The binder covers a patch of an N-terminal E2 ubiquitin-conjugating enzyme from a eukaryote, where a helix bearing arginines and a lysine runs beside loops that expose proline, leucine and valine.

Target sequence: MAARYTRRLQKELGEIQRAAPAGLEIGEVTNLEHWTIGVLGAKDTLYEGEKFQLHFKFPTQYPLEAPEVTFVGNHIPMHPHIYSNGHICLSILYDGWSPVLSVQSVCLSILSMLSSSPVKERPADNDTYVKNAKGRSPKDTKWWFHDDKV

Starting minibinder, 92 residues: QIREEIQILFEELRDFIPDSMSEEDQREVEQLERDFDAGRSVLRRAERYADRLEKKAESDEDEDEEYREDLQYLLRLLRWLLKALEAYEASR

The predicted pose of the binder on its target:
């Protein structure tokens, strides 16, 4: 059980450390089940020069099941699909997950979502959502993905 | 693209099986992968393999929980492989 996702995660970690995409920085990984990845806002976007932290928590069934991915720290990006508690409304983290996706592809998708936004604002239901989440995993949320492909 | 997804799924199968399942399972996955890489159709053989494992899961109810969990994980991974293989065959 633990050995199989350990091998997958060690392979993914090595790939990121060897050839991290622009805008991604991986911190020290002392517990393979929990990663913190820095994301730098892309040039010529609303987030240029801003630094954010993503936290990944891997379930024992990874990669068949999606990792839990949230923004953490004191600087959570203002975005129509990102809640103030760090929860992220992006389909690949939930019902759009596939075992062919990786930590790197998730990070790049999140960076793409940030880069494509024309506005900095919270989701309209932010306060209600955050109150009702009560520290629960975002994977327990029944997400509605309104036109997030456009 | 679909071909690459299938190769990723075979890689995950290879990494899973030596740690958790039998030498027979290893040989089956290795043969499927080799034949796929050679351009052969493997969809029906993969389907038959998944069917055998499903029957094994039904008959092995008294096995320990770790074995049952590993078998279910393998079946879930094979179902992803079958979906990808079906799409690949339709696109050829």
């Amino acid at each position: 059980m633990a050995a199989r996702y350990t091998r997958r995660l060690q392979k993914e970690l090595g790939e990121i450390q060897r050839a991290a995409p622009a805008g991604l920085e991986i911190g020290e990984v002392t517990n393979l089940e929990h990663w913190t990845i820095g994301v730098l806002g892309a040039k010529d976007t609303l987030y240029e020069g801003e630094k954010f932290q993503l936290h990944f928590k891997f379930p024992t069934q990874y990669p068949l099941e999606a990792p839990e991915v949230t923004f953490v720290g004191n600087h959570i990006p203002m975005h129509p699909h990102i809640y103030s508690n760090g929860h992220i409304c992006l389909s690949i983290l939930y019902d759009g997950w596939s075992p062919v996706l990786s930590v790197q592809s998730v990070c790049l998708s999140i960076l793409s979502m940030l880069s494509s936004s024309p506005v900095k604002e919270r989701p309209a239901d932010n306060d209600t959502y955050v109150k009702n989440a009560k520290g629960r995993s975002p994977k327990d949320t029944k997400w509605w993905f309104h036109d997030d492909k456009v | 693209q679909i071909r690459e997804e299938i190769q990723i799924l075979f890689e995950e199968l290879r990494d899973f099986i030596p740690d958790s399942m039998s030498e027979e399972d290893q040989r089956e996955v290795e043969q499927l992968e080799r034949d796929f890489d050679a351009g052969r159709s493997v969809l029906r053989r993969a389907e038959r393999y998944a069917d055998r494992l499903e029957k094994k899961a039904e008959s092995d109810e008294d096995e320990d929980e770790e074995y049952r969990e590993d078998l279910q994980y393998l079946l879930r991974l094979l179902r992803w492989l079958l979906k990808a293989l079906e799409a690949y065959e339709a696109s050829r």

Binder helix 1 passes the target's basic R4, R7, R8 and K11 and its nonpolar V100, while helix 4 reaches from target M1 across L64 to P99. All structures and effects here are computed predictions, with no binding measured. Each variant edits the running best, initially the starting binder.

Problem: Binder E11 forms a salt bridge with target K11. What does E11→D do?

Solution: The predicted effect is positive, and the edit is kept. The shorter D11 has no steady target contact here, so the contacts do not explain the gain.

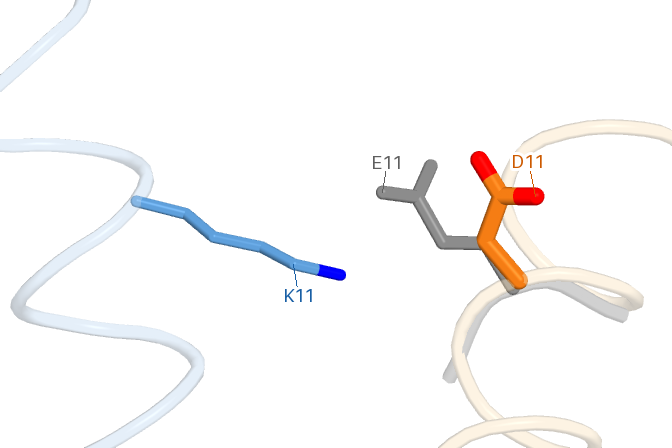
E11→D near target K11, with the old side chain gray, the new one orange and target residues blue. Here and below, any dashes link polar atoms that lie close in one sampled model; the text counts only contacts that most of the models share.

Problem: Binder P18 has no steady partner, while W80 rests against target S98 and P99. What follows from P18→E + W80→E?

Solution: This is a far poorer predicted binder, with no reliable placement. Losing a broad ring against proline is a plausible cause, though neither edit is isolated.

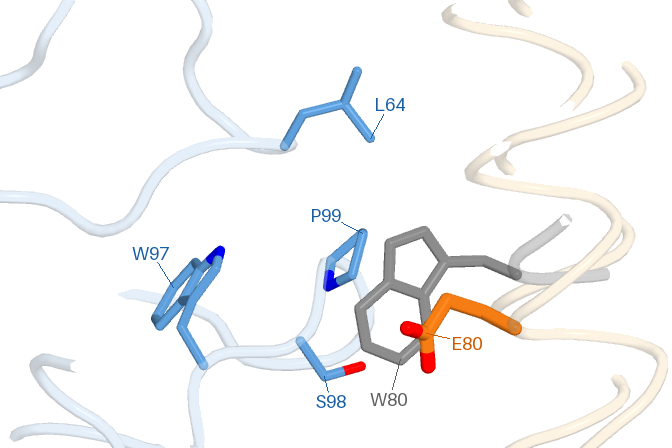
W80→E beside target L64, W97, S98 and P99.

Problem: Binder I8 touches target V100, and E12 pairs with target R8. How does I8→T + E12→Q fare?

Solution: It scores below the running best. T8 still meets V100, while Q12 trades the salt bridge for a hydrogen bond to target P99's backbone. Lost charge or reduced nonpolar surface could be responsible.

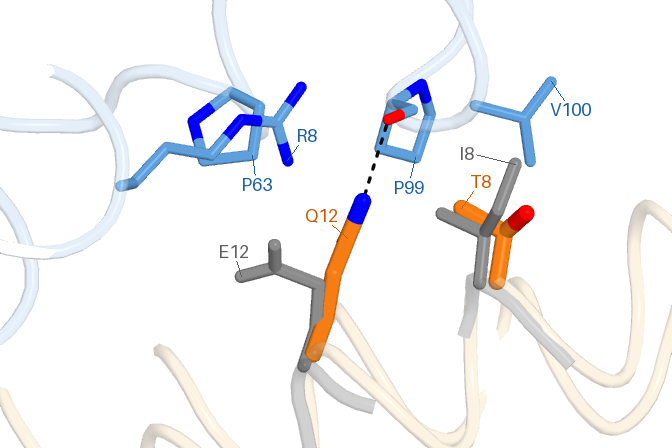
I8→T + E12→Q with target R8, P63, P99 and V100.

Problem: Binder L77 lies against target L64. What happens with L77→Y?

Solution: The edit is expected to hurt. Y77 reaches target L64 and P99, and binder F16 gains contact with target R7 and R8. Despite the added contacts, the bulkier, more polar ring may fit less comfortably.

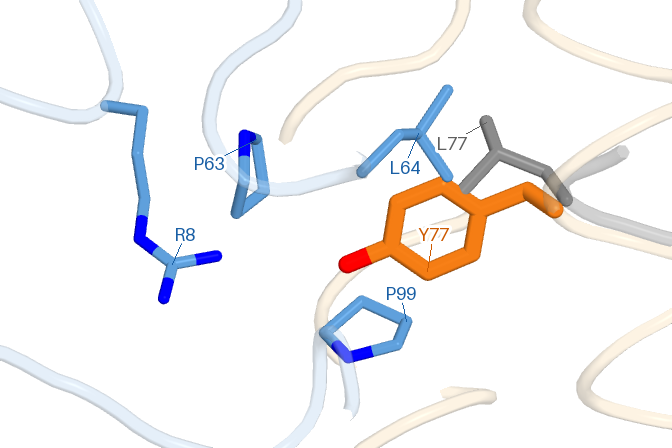
L77→Y among target R8, P63, L64 and P99.

Problem: Binder E5 contacts target V100, and E69 grazes target M1. What about E5→V + E69→Y?

Solution: The predicted effect is strongly negative. V5 stays on V100, while Y69 meets target T60 and hydrogen-bonds to its backbone. Other contacts rearrange, with binder L9 losing target V100 and binder R76 leaving target L64, suggesting an unfavorable shift of the binder.

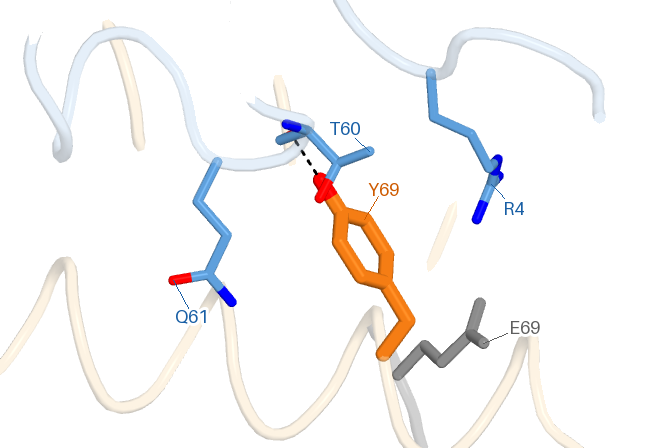
E69→Y near target R4, T60 and Q61, with the old binder overlaid on the new pose.

Problem: Binder L9 sits against target V100. How does L9→Y compare?

Solution: The variant is a poorer predicted binder. Y9 touches both P99 and V100 of the target, but a compact aliphatic side chain may suit this loop better.

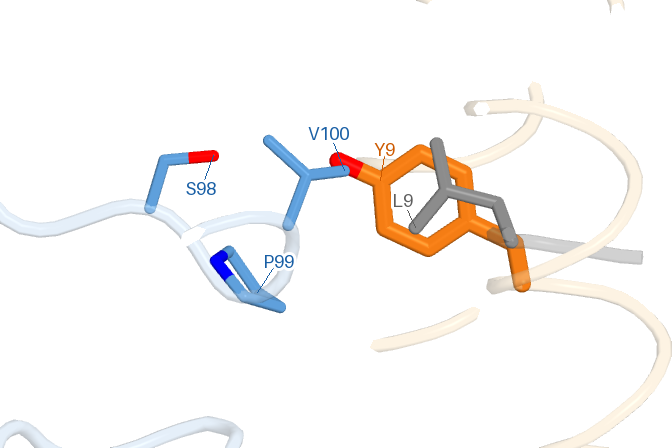
L9→Y beside target S98, P99 and V100.

Problem: Binder F16 leans on target R4, and L77 on target L64. What comes of F16→D + L77→V?

Solution: The pair is predicted to destabilize the complex greatly, and no dependable pose emerges. Both edits remove nonpolar surface, which may be the cause, but their shares cannot be separated.

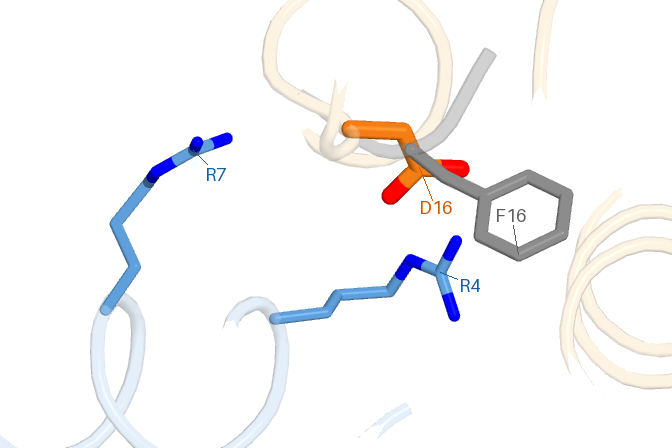
F16→D near target R4 and R7.

Problem: Binder D70 makes a salt bridge with target R4. What does D70→S change?

Solution: It scores about level, so D70 stays. S70 hydrogen-bonds to R4, and binder E12 settles against target R8. A neutral polar partner seems sufficient here.

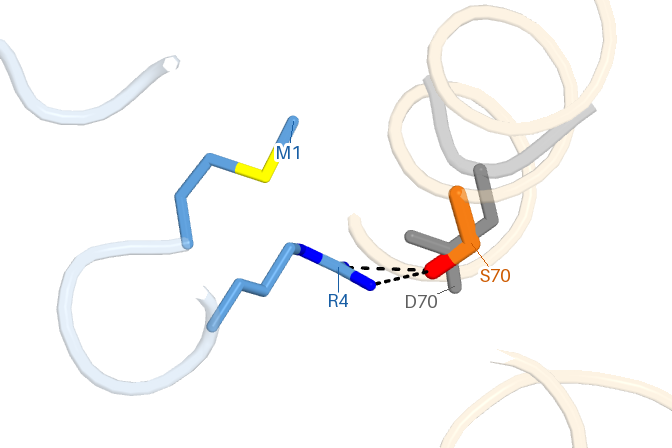
D70→S with target M1 and R4.

Problem: The ring of binder F16 lies along target R4. What is the effect of F16→Q?

Solution: The predicted effect is roughly neutral, and the edit is not kept. Q16 hydrogen-bonds to R4's backbone, perhaps offsetting the lost ring contact.

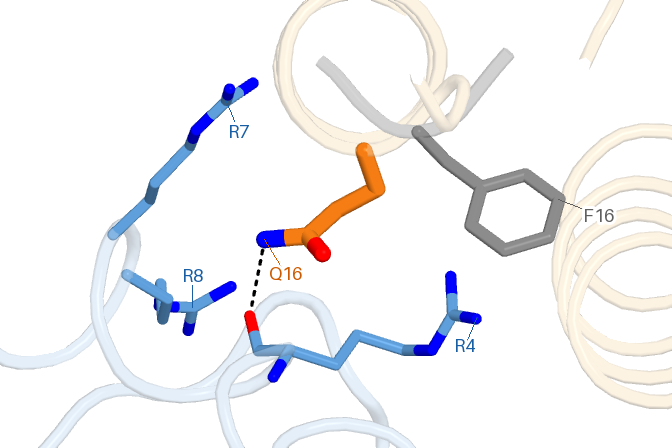
F16→Q beside target R4, R7 and R8.

Problem: Binder I8 meets target V100, Y73 spans target R4, Q61 and L64, and R76 touches L64 while pairing with target E65. How does I8→Q + Y73→D + R76→W fare?

Solution: It scores far below the running best and cannot be placed with confidence. Losing the tyrosine's broad contact may matter, though any of these edits could contribute.

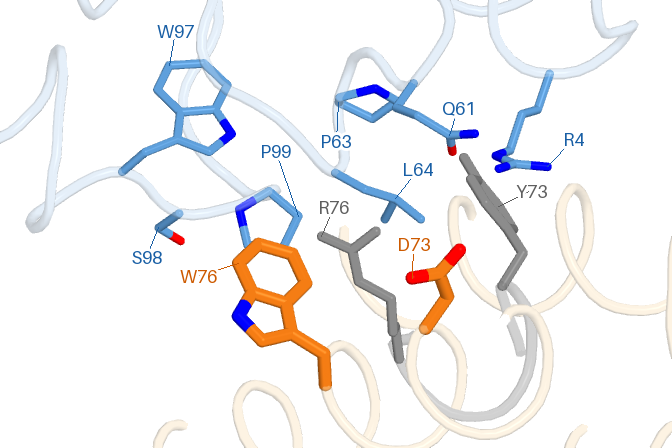
Y73→D + R76→W amid target residues including R4, Q61, L64 and P99.

Problem: Binder L9 contacts target V100. What would you expect from L9→D?

Solution: This edit is expected to hurt badly, leaving no trustworthy pose. A carboxylate beside valine probably sheds water without finding a compensating partner.

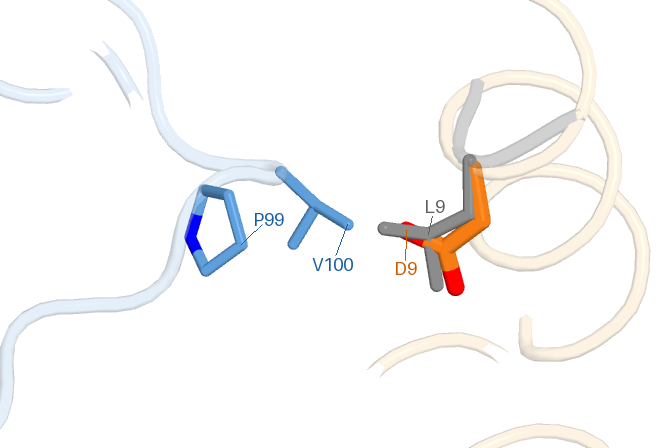
L9→D near target P99 and V100, with the variant overlaid on the earlier pose.

Problem: Binder E5 touches target V100, D15 has a backbone hydrogen bond with target R7 and a salt bridge with target K11, and S20 brushes target R4. What does E5→N + D15→F + S20→H do?

Solution: It is a better predicted binder and becomes the running best. N5 and H20 keep their predecessors' contacts, F15 lies across target R7 and R8, and binder E12 also nestles against R8. An aromatic face suits arginine side chains, a plausible but unisolated source of the gain.

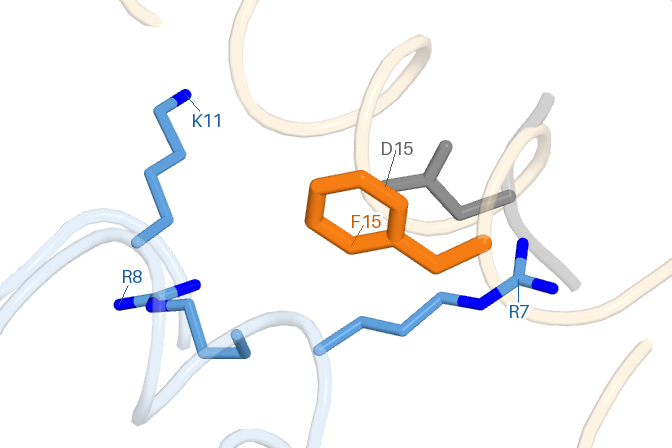
D15→F with target R7, R8 and K11.

Problem: Binder D70 still pairs with target R4. What about D70→N?

Solution: Little change is predicted, and D70 remains. Like serine, asparagine hydrogen-bonds to R4, again suggesting that the charge is optional.

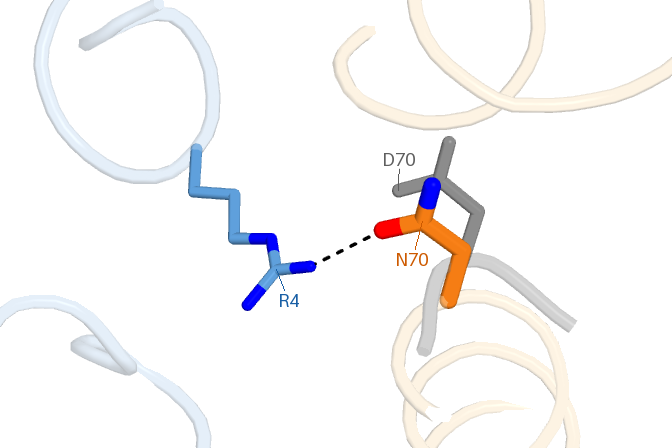
D70→N beside target R4.

Problem: Binder I17, D37 and L82, in helices 1, 2 and 4, lack steady target contacts. What follows from I17→T + D37→R + L82→V?

Solution: The variant scores about the same and is not carried forward. Binder F15 gains contact with target K11, and Y73 with target Y62's backbone, but the edited residues stay off the interface, which probably limits their effect.

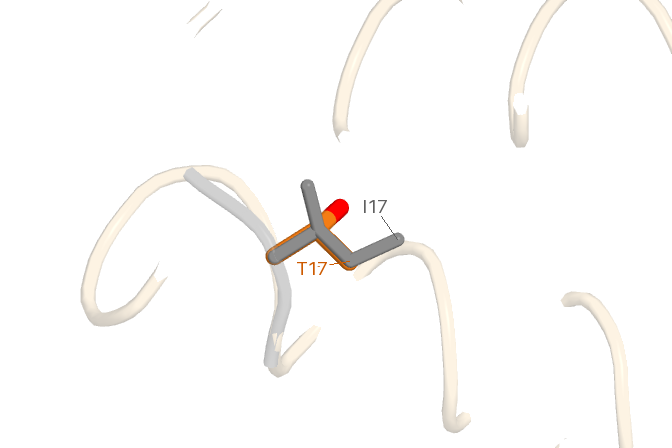
I17→T, with no target residue close enough to draw.

Problem: Binder N5 touches target V100, and L9 now meets target P99 and V100. How does N5→L + L9→W compare?

Solution: The predicted effect is severely negative, with no reliable binding arrangement. Tryptophan may be too bulky, consistent with the tyrosine result, although N5→L could share the blame.

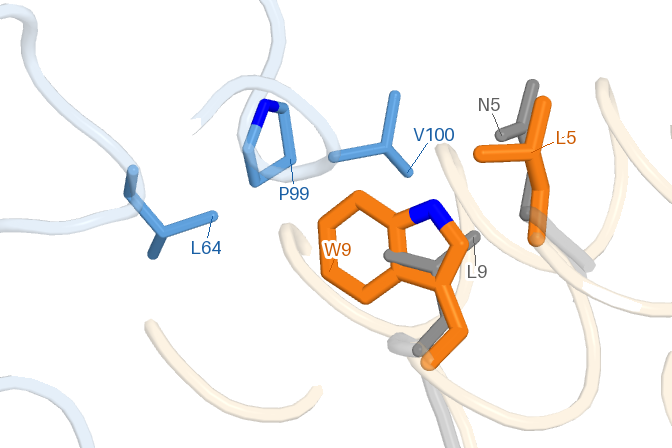
N5→L + L9→W near target L64, P99 and V100, with the variant overlaid on the earlier pose.

Problem: Binder E12 rests against target R8 and P63, forming a salt bridge with R8. What happens with E12→D?

Solution: The edit is predicted to stabilize the complex and is kept. D12 retains only the salt bridge, while binder F15, Y73 and R76 gain contacts with target K11, Y62 and E65, respectively. The shorter acid may let both helices seat better.

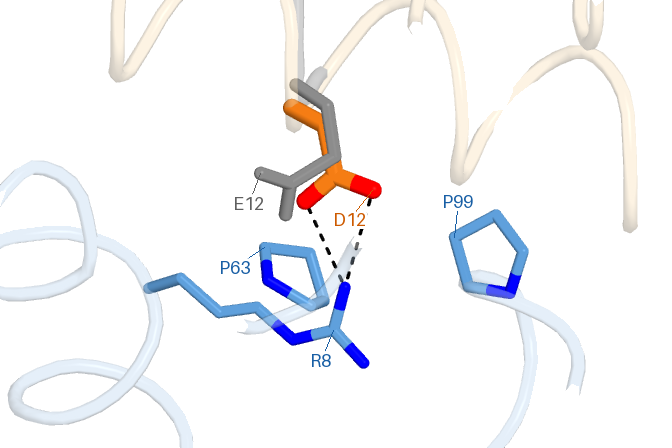
E12→D with target R8, P63 and P99.

Problem: Binder E4, in helix 1, has no steady target contact. What does E4→R do?

Solution: It scores level with the running best and is dropped. The new arginine also finds no partner, so charge here probably matters little.

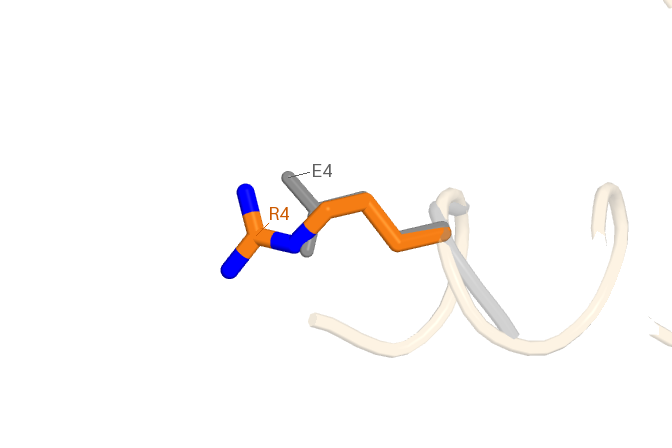
Binder E4→R, with no target residue near enough to show.

Problem: Binder F16 contacts target R4, while P18 has no steady partner. What comes of F16→H + P18→E?

Solution: The pair is expected to help, and both edits are kept. H16 only skims R4, while E18 forms a salt bridge with target R7. That pairing may drive the gain, though neither edit is tested alone.

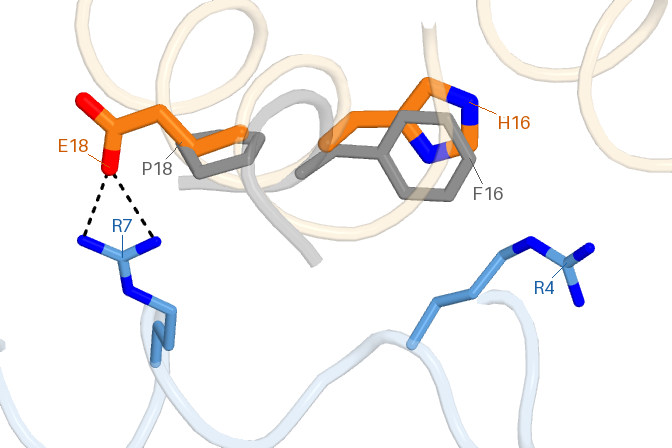
F16→H + P18→E beside target R4 and R7.

This variant is the overall best and a far better predicted binder than the start. It carries E5→N + E11→D + E12→D + D15→F + F16→H + P18→E + S20→H, and in its confidently modelled interface D11 does pair with target K11.

Final sequence: QIRENIQILFDDLRFHIEDHMSEEDQREVEQLERDFDAGRSVLRRAERYADRLEKKAESDEDEDEEYREDLQYLLRLLRWLLKALEAYEASR

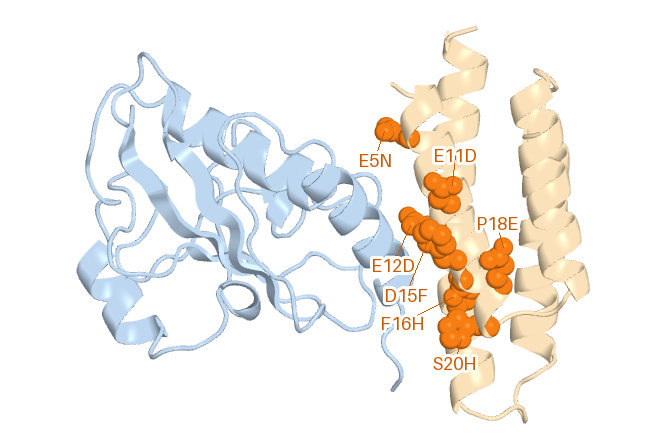
The final complex, with the target pale blue, the binder pale orange and side chains that differ from the start as orange spheres.

The predictions favor acids along the target's basic helix: binder D11 facing K11, D12 facing R8, and E18 and D19 facing R7, with aromatic F15 across those target side chains. Against the target's loops, they favor keeping binder I8 and L9 at V100, Y73 and L77 at L64, and W80 at P99, although only the leucines are tested singly. Binder position 16 tolerates glutamine, and position 70 accepts neutral hydrogen-bonding partners for target R4.

The predictions disfavor an acid or a large ring at binder position 9 and tyrosine at 77. Combined edits also warn against neutralizing position 12 or replacing the rings at 73 and 80 with acids. On this surface, matching size and charge appears to count for more than adding contacts.